# A helical minibinder on the surface of FliS

The binder covered a largely helical surface of FliS, a flagellar export chaperone from Bacillota. This surface mixed aromatic and aliphatic side chains with acidic and basic ones. The 66-residue minibinder laid its first helix along the target's C-terminal helix and its second along a neighbouring helix, with a short tail reaching across both.

Target sequence: MNDPYKNYKDNSINTMTRGEQLILLLDKAVQRLTIVSLMMEDGNFTEAIINLNKTRDIFNYLMACLDKKFEFATDLLQLYSFINAEIVKAAGKKDKTAIDNLIPIVIELRDTWKEAEKLARINK

Starting binder: MTEEEIIKFLLNHINTIISIVDEQIKDAKEKGTASEETIKRLEELKAILESIAEYLKKGDYEAFLL

Modelled complex:
Amino acid sequence: MNDPYKNYKDNSINTMTRGEQLILLLDKAVQRLTIVSLMMEDGNFTEAIINLNKTRDIFNYLMACLDKKFEFATDLLQLYSFINAEIVKAAGKKDKTAIDNLIPIVIELRDTWKEAEKLARINK
Amino acid sequence: MTEEEIIKFLLNHINTIISIVDEQIKDAKEKGTASEETIKRLEELKAILESIAEYLKKGDYEAFLL
């Protein structure tokens, strides 16, 4: 019942690299922000805020995963923190434009991680 | 594919984000309704992205994977 789904889920997570997991999370963030934009256009702010909170959870997780002893990790922490702050402000103001402005930024960030993961595979 | 070619691809992506932010700053200024705080926050984001681009130029891309 729950056992086959748990085993499948556990095996998928165990076979993904850290880079692949990061890309999946950023892709989920893009999907949620896109849905939020549509929900806000329809006036469905209750469901939009729920999805924004789930998006914040993604960026909170990304910040928690950073190894802060690397100097470059500080810049990434600042970037993820900025995105979360914009999500909080957009949720409070019901600001669709702020969400629409974030979407292309998160898309390019995802694509940046895709190139970084590709580089890690080539050099391994 | 060389390390230099891969770094170039990563820089292109970061520079694309910087260009997107620049357009948002320009648009906010043209509308004349954006607060000084909003423009300052966008300029702070641009500075963060420029710092990331600088580290990539030094070949320090492994931090993206950590």

All structures and binding effects described here came from computation, not measurement. Each mutant was made from, and compared with, the best design so far, called the baseline. Substitutions were always in the binder, and the residues named as their contact partners belong to the target.

## Where the helices meet the target

The first mutant combined H13I and I48V. Binder His13 had hydrogen-bonded to Glu108 and rested against Asp111, Thr112 and Glu115, while Ile48 had touched Gln78 and Leu79. Predicted binding was reduced, and no reliable pose emerged. Isoleucine cannot replace a histidine's hydrogen bond and valine has less reach than isoleucine, so either change could have contributed.

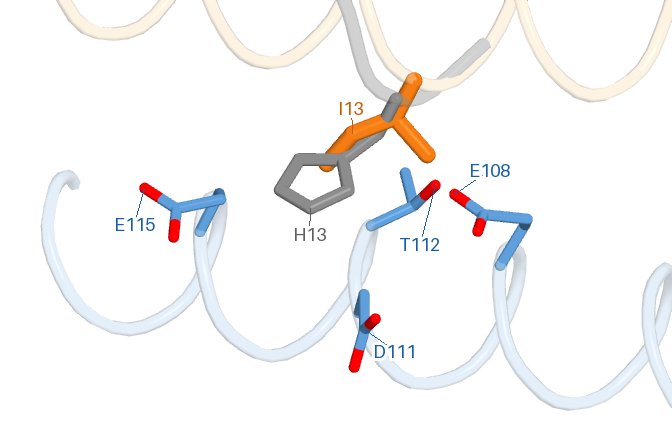
H13I beside target Glu108, Asp111, Thr112 and Glu115, with the old side chain gray, the new one orange and target residues blue. Here and below, any dashes link polar atoms that lie close in one sampled model; the text counts only contacts that most of the models share.

R41A and Y55H both lay in the second helix. Arg41 had touched Phe82 and formed a salt bridge with Glu86, close to the like-charged Lys89. Tyr55 had hydrogen-bonded to Glu71 and leaned on it and Phe72. The pair greatly improved predicted binding and became the baseline. Ala41 kept the Phe82 contact, His55 kept Phe72 while bonding to Asp75, and binder Val21 reached Ile105. The shorter histidine may have been well placed for Asp75, although its effect was not isolated.

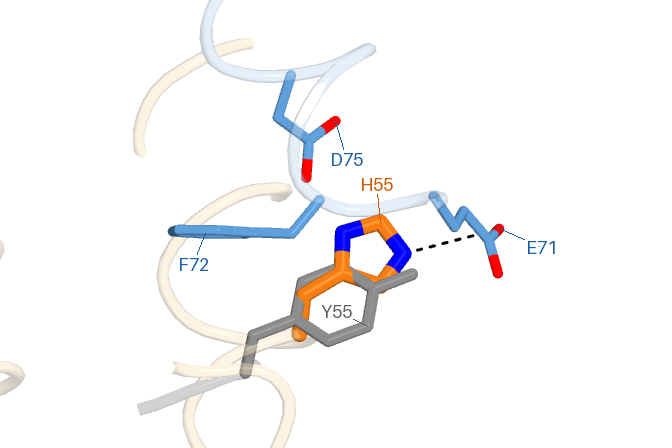
Y55H with target Glu71, Phe72 and Asp75.

A41E and E62F replaced an alanine resting on Phe82 and a glutamate that grazed Phe70. Predicted binding was reduced. Glu41 formed a salt bridge with Lys89, but it sat near Glu86 and no longer touched Phe82. Phe62 settled against Phe70, while binder Ile6 lost Asn123. Repulsion and lost packing at position 41 may have outweighed the new contacts.

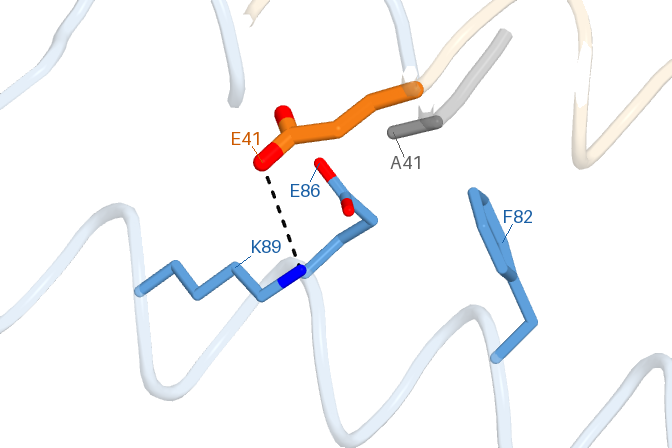
A41E with target Phe82, Glu86 and Lys89.

## The first helix and the tail

The next mutant carried I20V, Q24H, F64Y and L65M. Ile20 had touched Pro104, and Gln24 had hydrogen-bonded to the backbone of Asn101. In the tail, Phe64 had lain against Phe72, Thr112 and Trp113, and Leu65 against Ala116 and Ala120. Predicted binding was sharply reduced, with no dependable pose. Disturbing two distant parts of the interface at once may have been too much, but the cause could not be assigned.

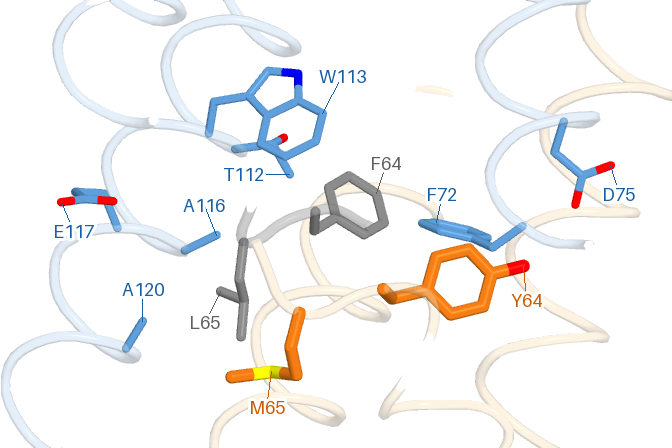
F64Y and L65M laid onto the earlier pose, near target Phe72, Thr112, Trp113, Ala116 and Ala120.

I6V and L66I altered opposite ends of the binder, where Ile6 had touched Asn123 and Leu66 had brushed Arg18 and Trp113. Predicted binding was essentially unchanged, and the baseline stayed. Val6 met Leu119 and Ile122, while Ile66 made a backbone hydrogen bond to Arg18 and touched the target's own Leu66. These conservative changes seemed to exchange one set of contacts for another of similar worth.

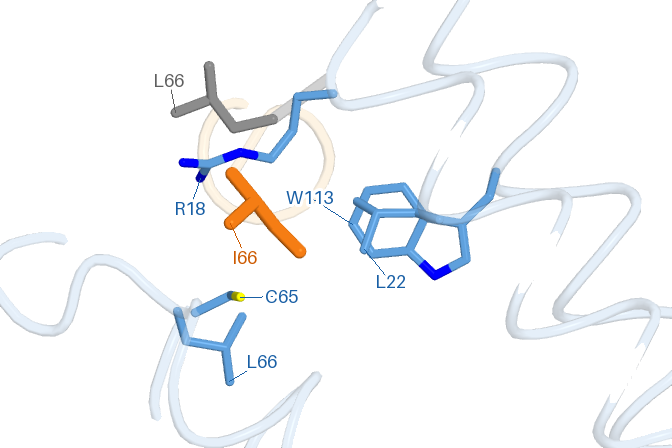
L66I with target Arg18, Leu22, Cys65, Leu66 and Trp113.

T16R and I20W changed successive turns of the first helix, where Thr16 had contacted Glu108 and Ile20 had contacted Pro104. A large reduction in predicted binding followed, and the complex could not be modelled with confidence. Arginine might in principle have paired with Glu108, but both new side chains were much larger and may have crowded the helices apart.

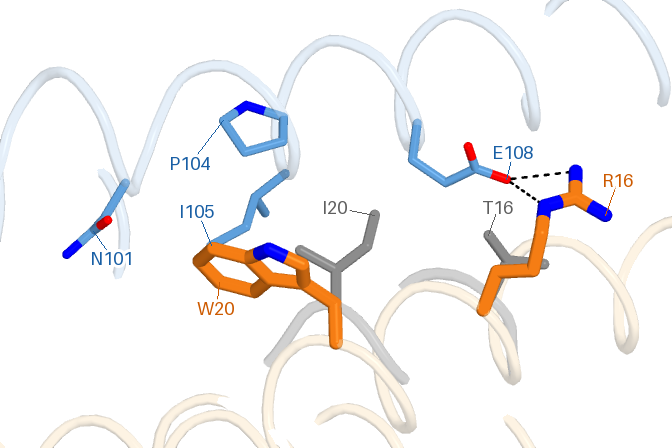
I20W and T16R with target Asn101, Pro104, Ile105 and Glu108.

In the tail, A63F replaced an alanine lying on Phe72, and L66D replaced the leucine skimming Arg18 and Trp113. This mutant showed reduced predicted binding. Phe63 lay against Glu71 instead, and Asp66 found no stable partner. Binder His13 gained a hydrogen bond to Thr112, but Ser51 lost its bond to Asp75. The larger ring may not have fitted where the methyl group had.

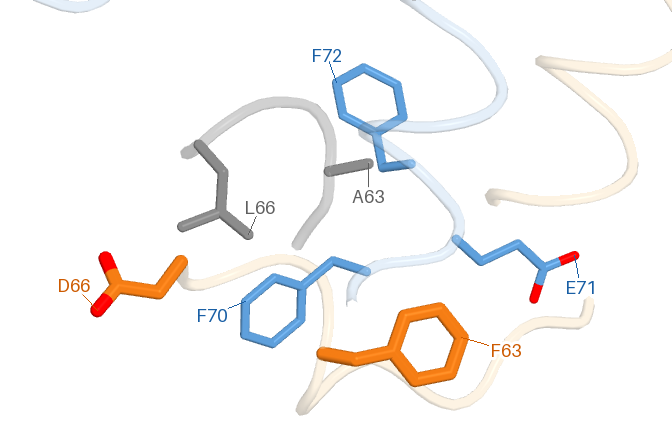
A63F and L66D near target Phe70, Glu71 and Phe72, with the old binder laid onto the new pose.

E37D shortened a glutamate that had formed a salt bridge with Lys93, and L65I reshaped the leucine on Ala116 and Ala120. Predicted binding stayed about level, so neither was kept. Asp37 made no lasting contact, and Ile65 only grazed Asn123. Neither the salt bridge nor that particular leucine packing appeared essential.

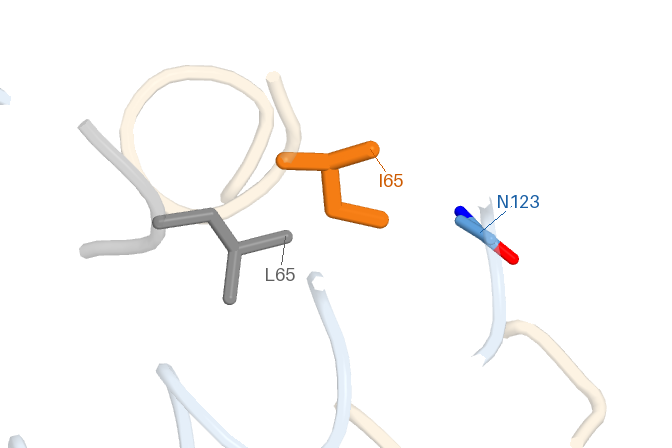
L65I near target Asn123, with the old binder laid onto the new pose.

## The charged borders of the interface

A41R restored the original arginine in place of the alanine on Phe82, and E62A trimmed the glutamate at the edge of Phe70. Predicted binding improved, and both were carried forward. Arg41 regained its salt bridge with Glu86 and lay against Phe82 and Lys89, despite the latter's like charge. Ala62 rested on Phe70, and binder Ile6 gained Lys118 and Ile122. An uncharged methyl group plausibly suited the aromatic ring. The result also suggested that the earlier gain had owed more to His55 than to removing arginine.

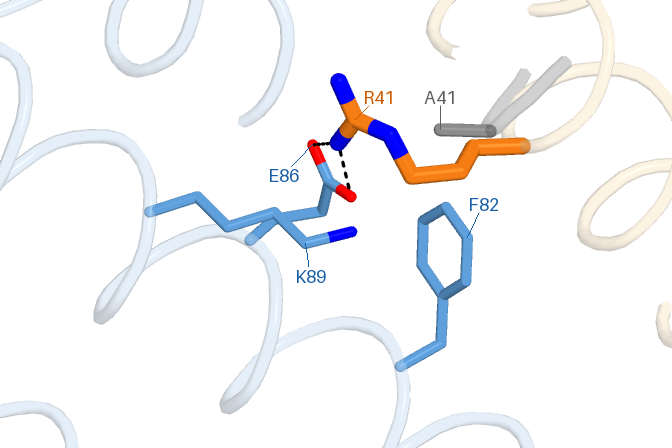
A41R with target Phe82, Glu86 and Lys89.

F9K, L10I, L11A and E44K were introduced together. Phe9 had touched Glu115, and Leu10 had touched Thr112, Glu115 and Ala116, whereas Leu11 and Glu44 had no regular partners. With predicted binding improved, this mutant became the baseline. Lys9 stayed against Glu115, though near the like-charged Lys118, and Ile10 contacted Glu115, Ala116 and Leu119. Ala11 and Lys44 remained without partners. Lysine may have suited the acidic neighbour better than phenylalanine, but no single substitution could be credited.

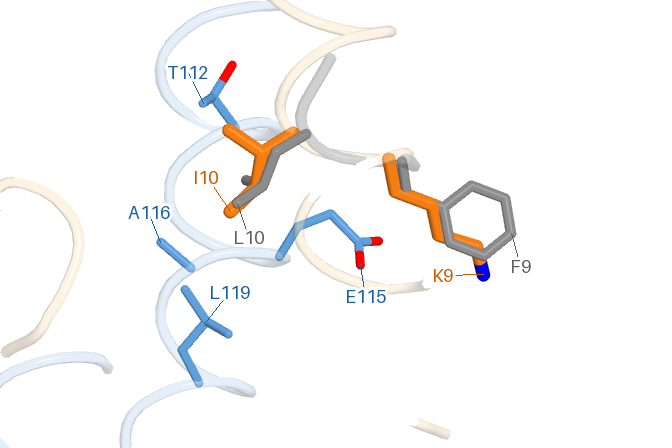
L10I and F9K with target Thr112, Glu115, Ala116 and Leu119.

R41H and I52R replaced the arginine spanning Phe82, Glu86 and Lys89 and an isoleucine lying on Phe72 and Asp75. Predicted binding was greatly reduced. His41 kept only Phe82. Arg52 retained Phe72 and formed salt bridges with Glu71 and Asp75, but binder Ile48 and Leu49 both lost Leu79. The new ion pairs apparently did not repay the loss of hydrophobic packing and the Glu86 bridge.

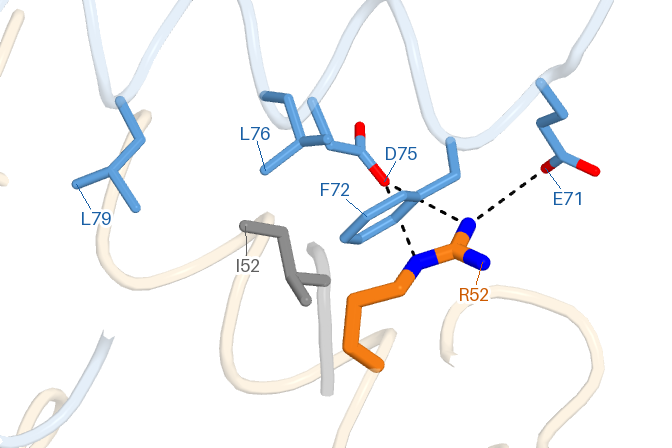
I52R with target Glu71, Phe72, Asp75, Leu76 and Leu79.

H55Y and A62E returned two positions to their starting residues. His55 had touched Phe72 and bonded to Asp75, and Ala62 had touched Phe70. The reversal reduced predicted binding. Both aromatic contacts survived, but Tyr55 made no bond to Asp75, and binder Arg41 lost Phe82. This agreed with a preference for histidine at 55, although the returning glutamate could have shared the cost.

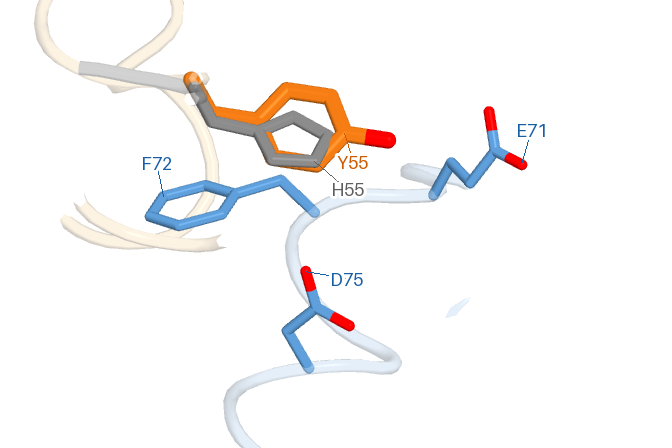
H55Y with target Glu71, Phe72 and Asp75.

## Along the target's C-terminal helix

I10F and A62M enlarged two side chains, the isoleucine on Glu115, Ala116 and Leu119 and the alanine on Phe70. Predicted binding was markedly reduced. Phe10 exchanged Leu119 for Thr112, and Met62 hardly reached Phe70. In the binder's tail, Phe64 lost Thr112, and Leu66 lost Gly19 and Trp113. The added bulk may have displaced the tail.

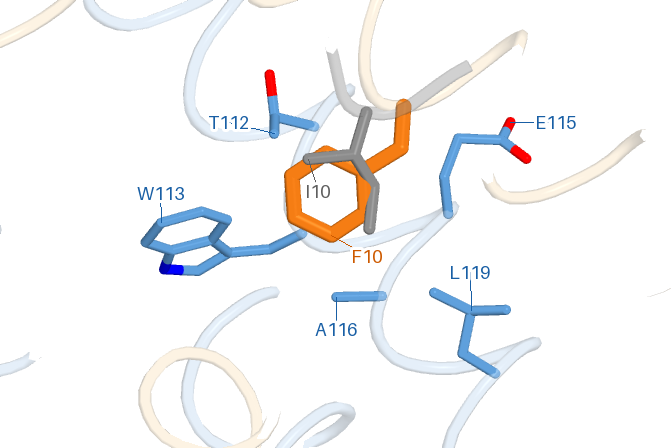
I10F with target Thr112, Trp113, Glu115, Ala116 and Leu119.

Another mutant joined I10Y, Q24N, I48H and D60Y. Ile10 had lain on Glu115, Ala116 and Leu119, Gln24 had bonded to Asn101, Ile48 had covered Gln78 and Leu79, and Asp60 had brushed Phe72. Again, predicted binding was strongly reduced. Tyr10 added Thr112 and Tyr60 met Phe72, but the shorter Asn24 lost contact, and His48 gave up Leu79 while bonding to Asp75. Binder Phe64 lost Thr112, as it had with Phe10, hinting that a ring at position 10 competed for that space.

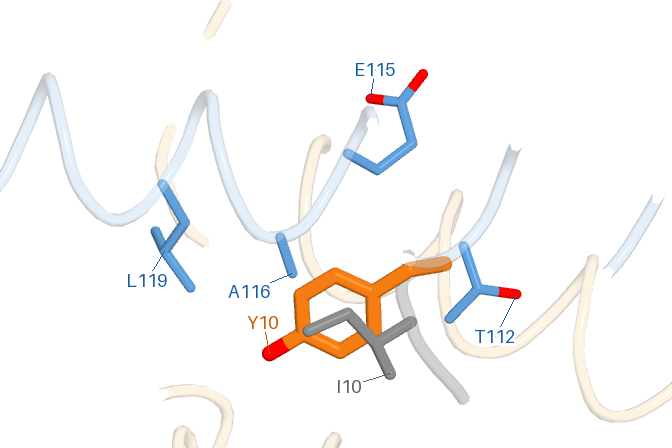
I10Y with target Thr112, Glu115, Ala116 and Leu119.

H13Q, T16R, Q24T and A63V replaced the binder's hydrogen-bond partners for Glu108 and Asn101, the threonine against Glu108, and the alanine on Phe72 and Ala73. Predicted binding was much reduced, and no trustworthy pose was found. Glutamine and threonine can form hydrogen bonds, but may have lacked the shape or reach needed here.

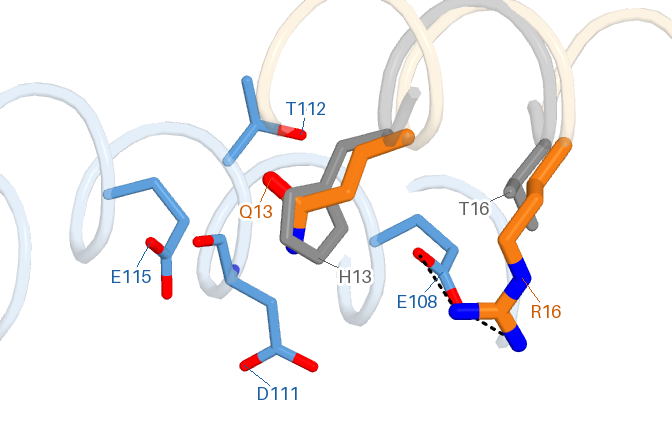
H13Q and T16R with target Glu108, Asp111, Thr112 and Glu115.

H13Y, R41K, D60N and L65S came next. His13 had bonded to Glu108, Arg41 had paired with Glu86, Asp60 had grazed Phe72, and Leu65 now rested on Leu119. The reduction in predicted binding was large, and the pose was too uncertain to supply contacts. The same uncertainty had accompanied isoleucine and glutamine at position 13, which pointed to a specific role for histidine without isolating it.

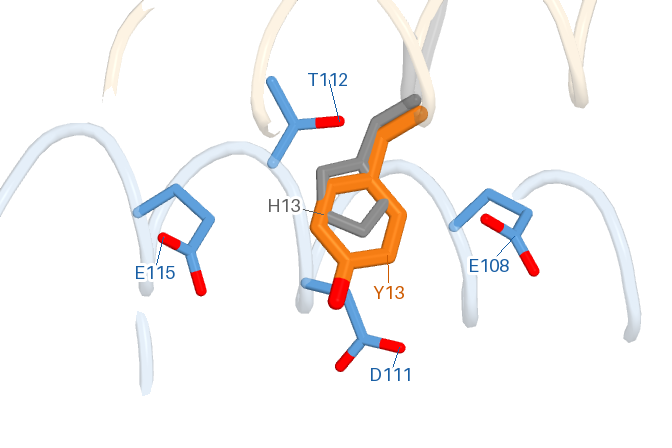
H13Y with target Glu108, Asp111, Thr112 and Glu115.

T2Y, I6Q, Q24S and R41K spanned both helices and the N-terminus. Thr2 had skimmed Ile122, and Ile6 had touched Glu115, Lys118, Leu119 and Ile122. Gln24 and Arg41 had held Asn101 and Glu86, respectively. Predicted binding was steeply reduced. Tyr2 still only skimmed Ile122, Gln6 kept just Lys118 and Leu119, and neither Ser24 nor Lys41 made a steady contact. The losses probably accumulated, and positive charge alone did not reproduce the arginine's contacts.

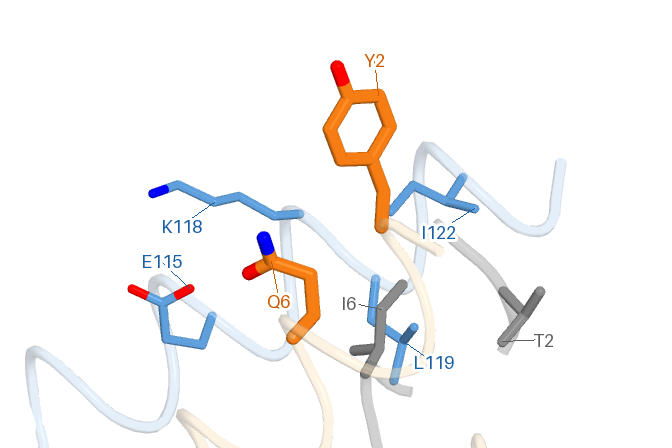
I6Q and T2Y with target Glu115, Lys118, Leu119 and Ile122.

K9R and Q24A replaced the lysine between Glu115 and Lys118 and the glutamine bonded to Asn101. Here, too, predicted binding was greatly reduced. Arg9 kept the same neighbours as lysine, whereas Ala24 lost contact with the target. The missing hydrogen bond to the target's backbone was therefore the likelier cause.

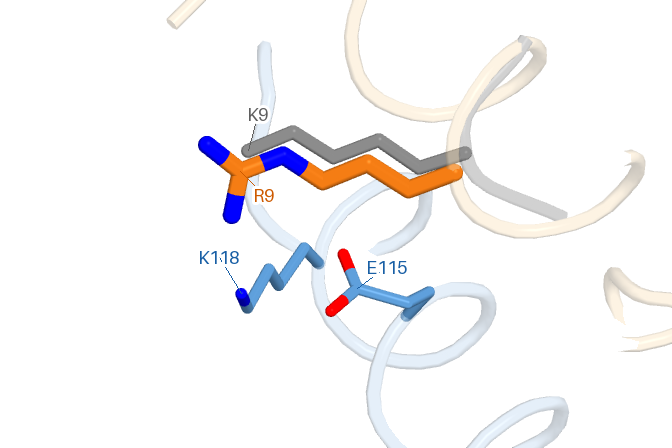
K9R with target Glu115 and Lys118.

## What the FliS surface favored

The best design carried F9K, L10I, L11A, E44K, Y55H and E62A. Its interface was modelled with confidence, and its predicted binding was greatly improved over the start.

Final binder: MTEEEIIKKIANHINTIISIVDEQIKDAKEKGTASEETIKRLEKLKAILESIAEHLKKGDYAAFLL

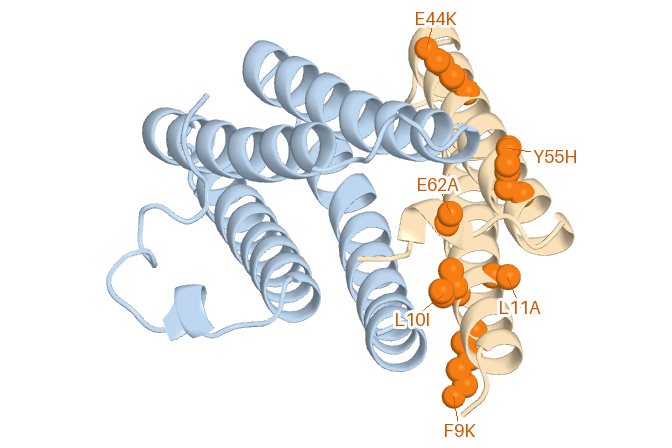
The whole final complex, with the target pale blue, the binder pale orange and side chains that differ from the start as orange spheres.

The predictions favored a few well-placed polar residues on the binder: His13 for Glu108, Gln24 for the Asn101 backbone, Arg41 for Glu86, and Ser51 and His55 for Asp75. Every mutant that replaced His13 or Gln24 had reduced predicted binding, although each also carried other substitutions.

Between these bonds, the favored binder offered aliphatic side chains: Ile6 and Ile10 toward Leu119, Ile17 and Ile20 on Ile105 and Pro104, Leu45 on Phe82, Ile48 and Leu49 on Leu79, and Ile52 on Phe72. Its tail set small alanines at 62 and 63 against Phe70 and Phe72, with Phe64 bridging Phe72 and Trp113. Positions 6, 37, 65 and 66 tolerated conservative changes.

Judging from these combined substitutions, the predictions argued against added bulk at 10, 16, 20, 62 and 63, an acid at 41, and polar replacements at 48 and 52, even when these created new hydrogen bonds or salt bridges.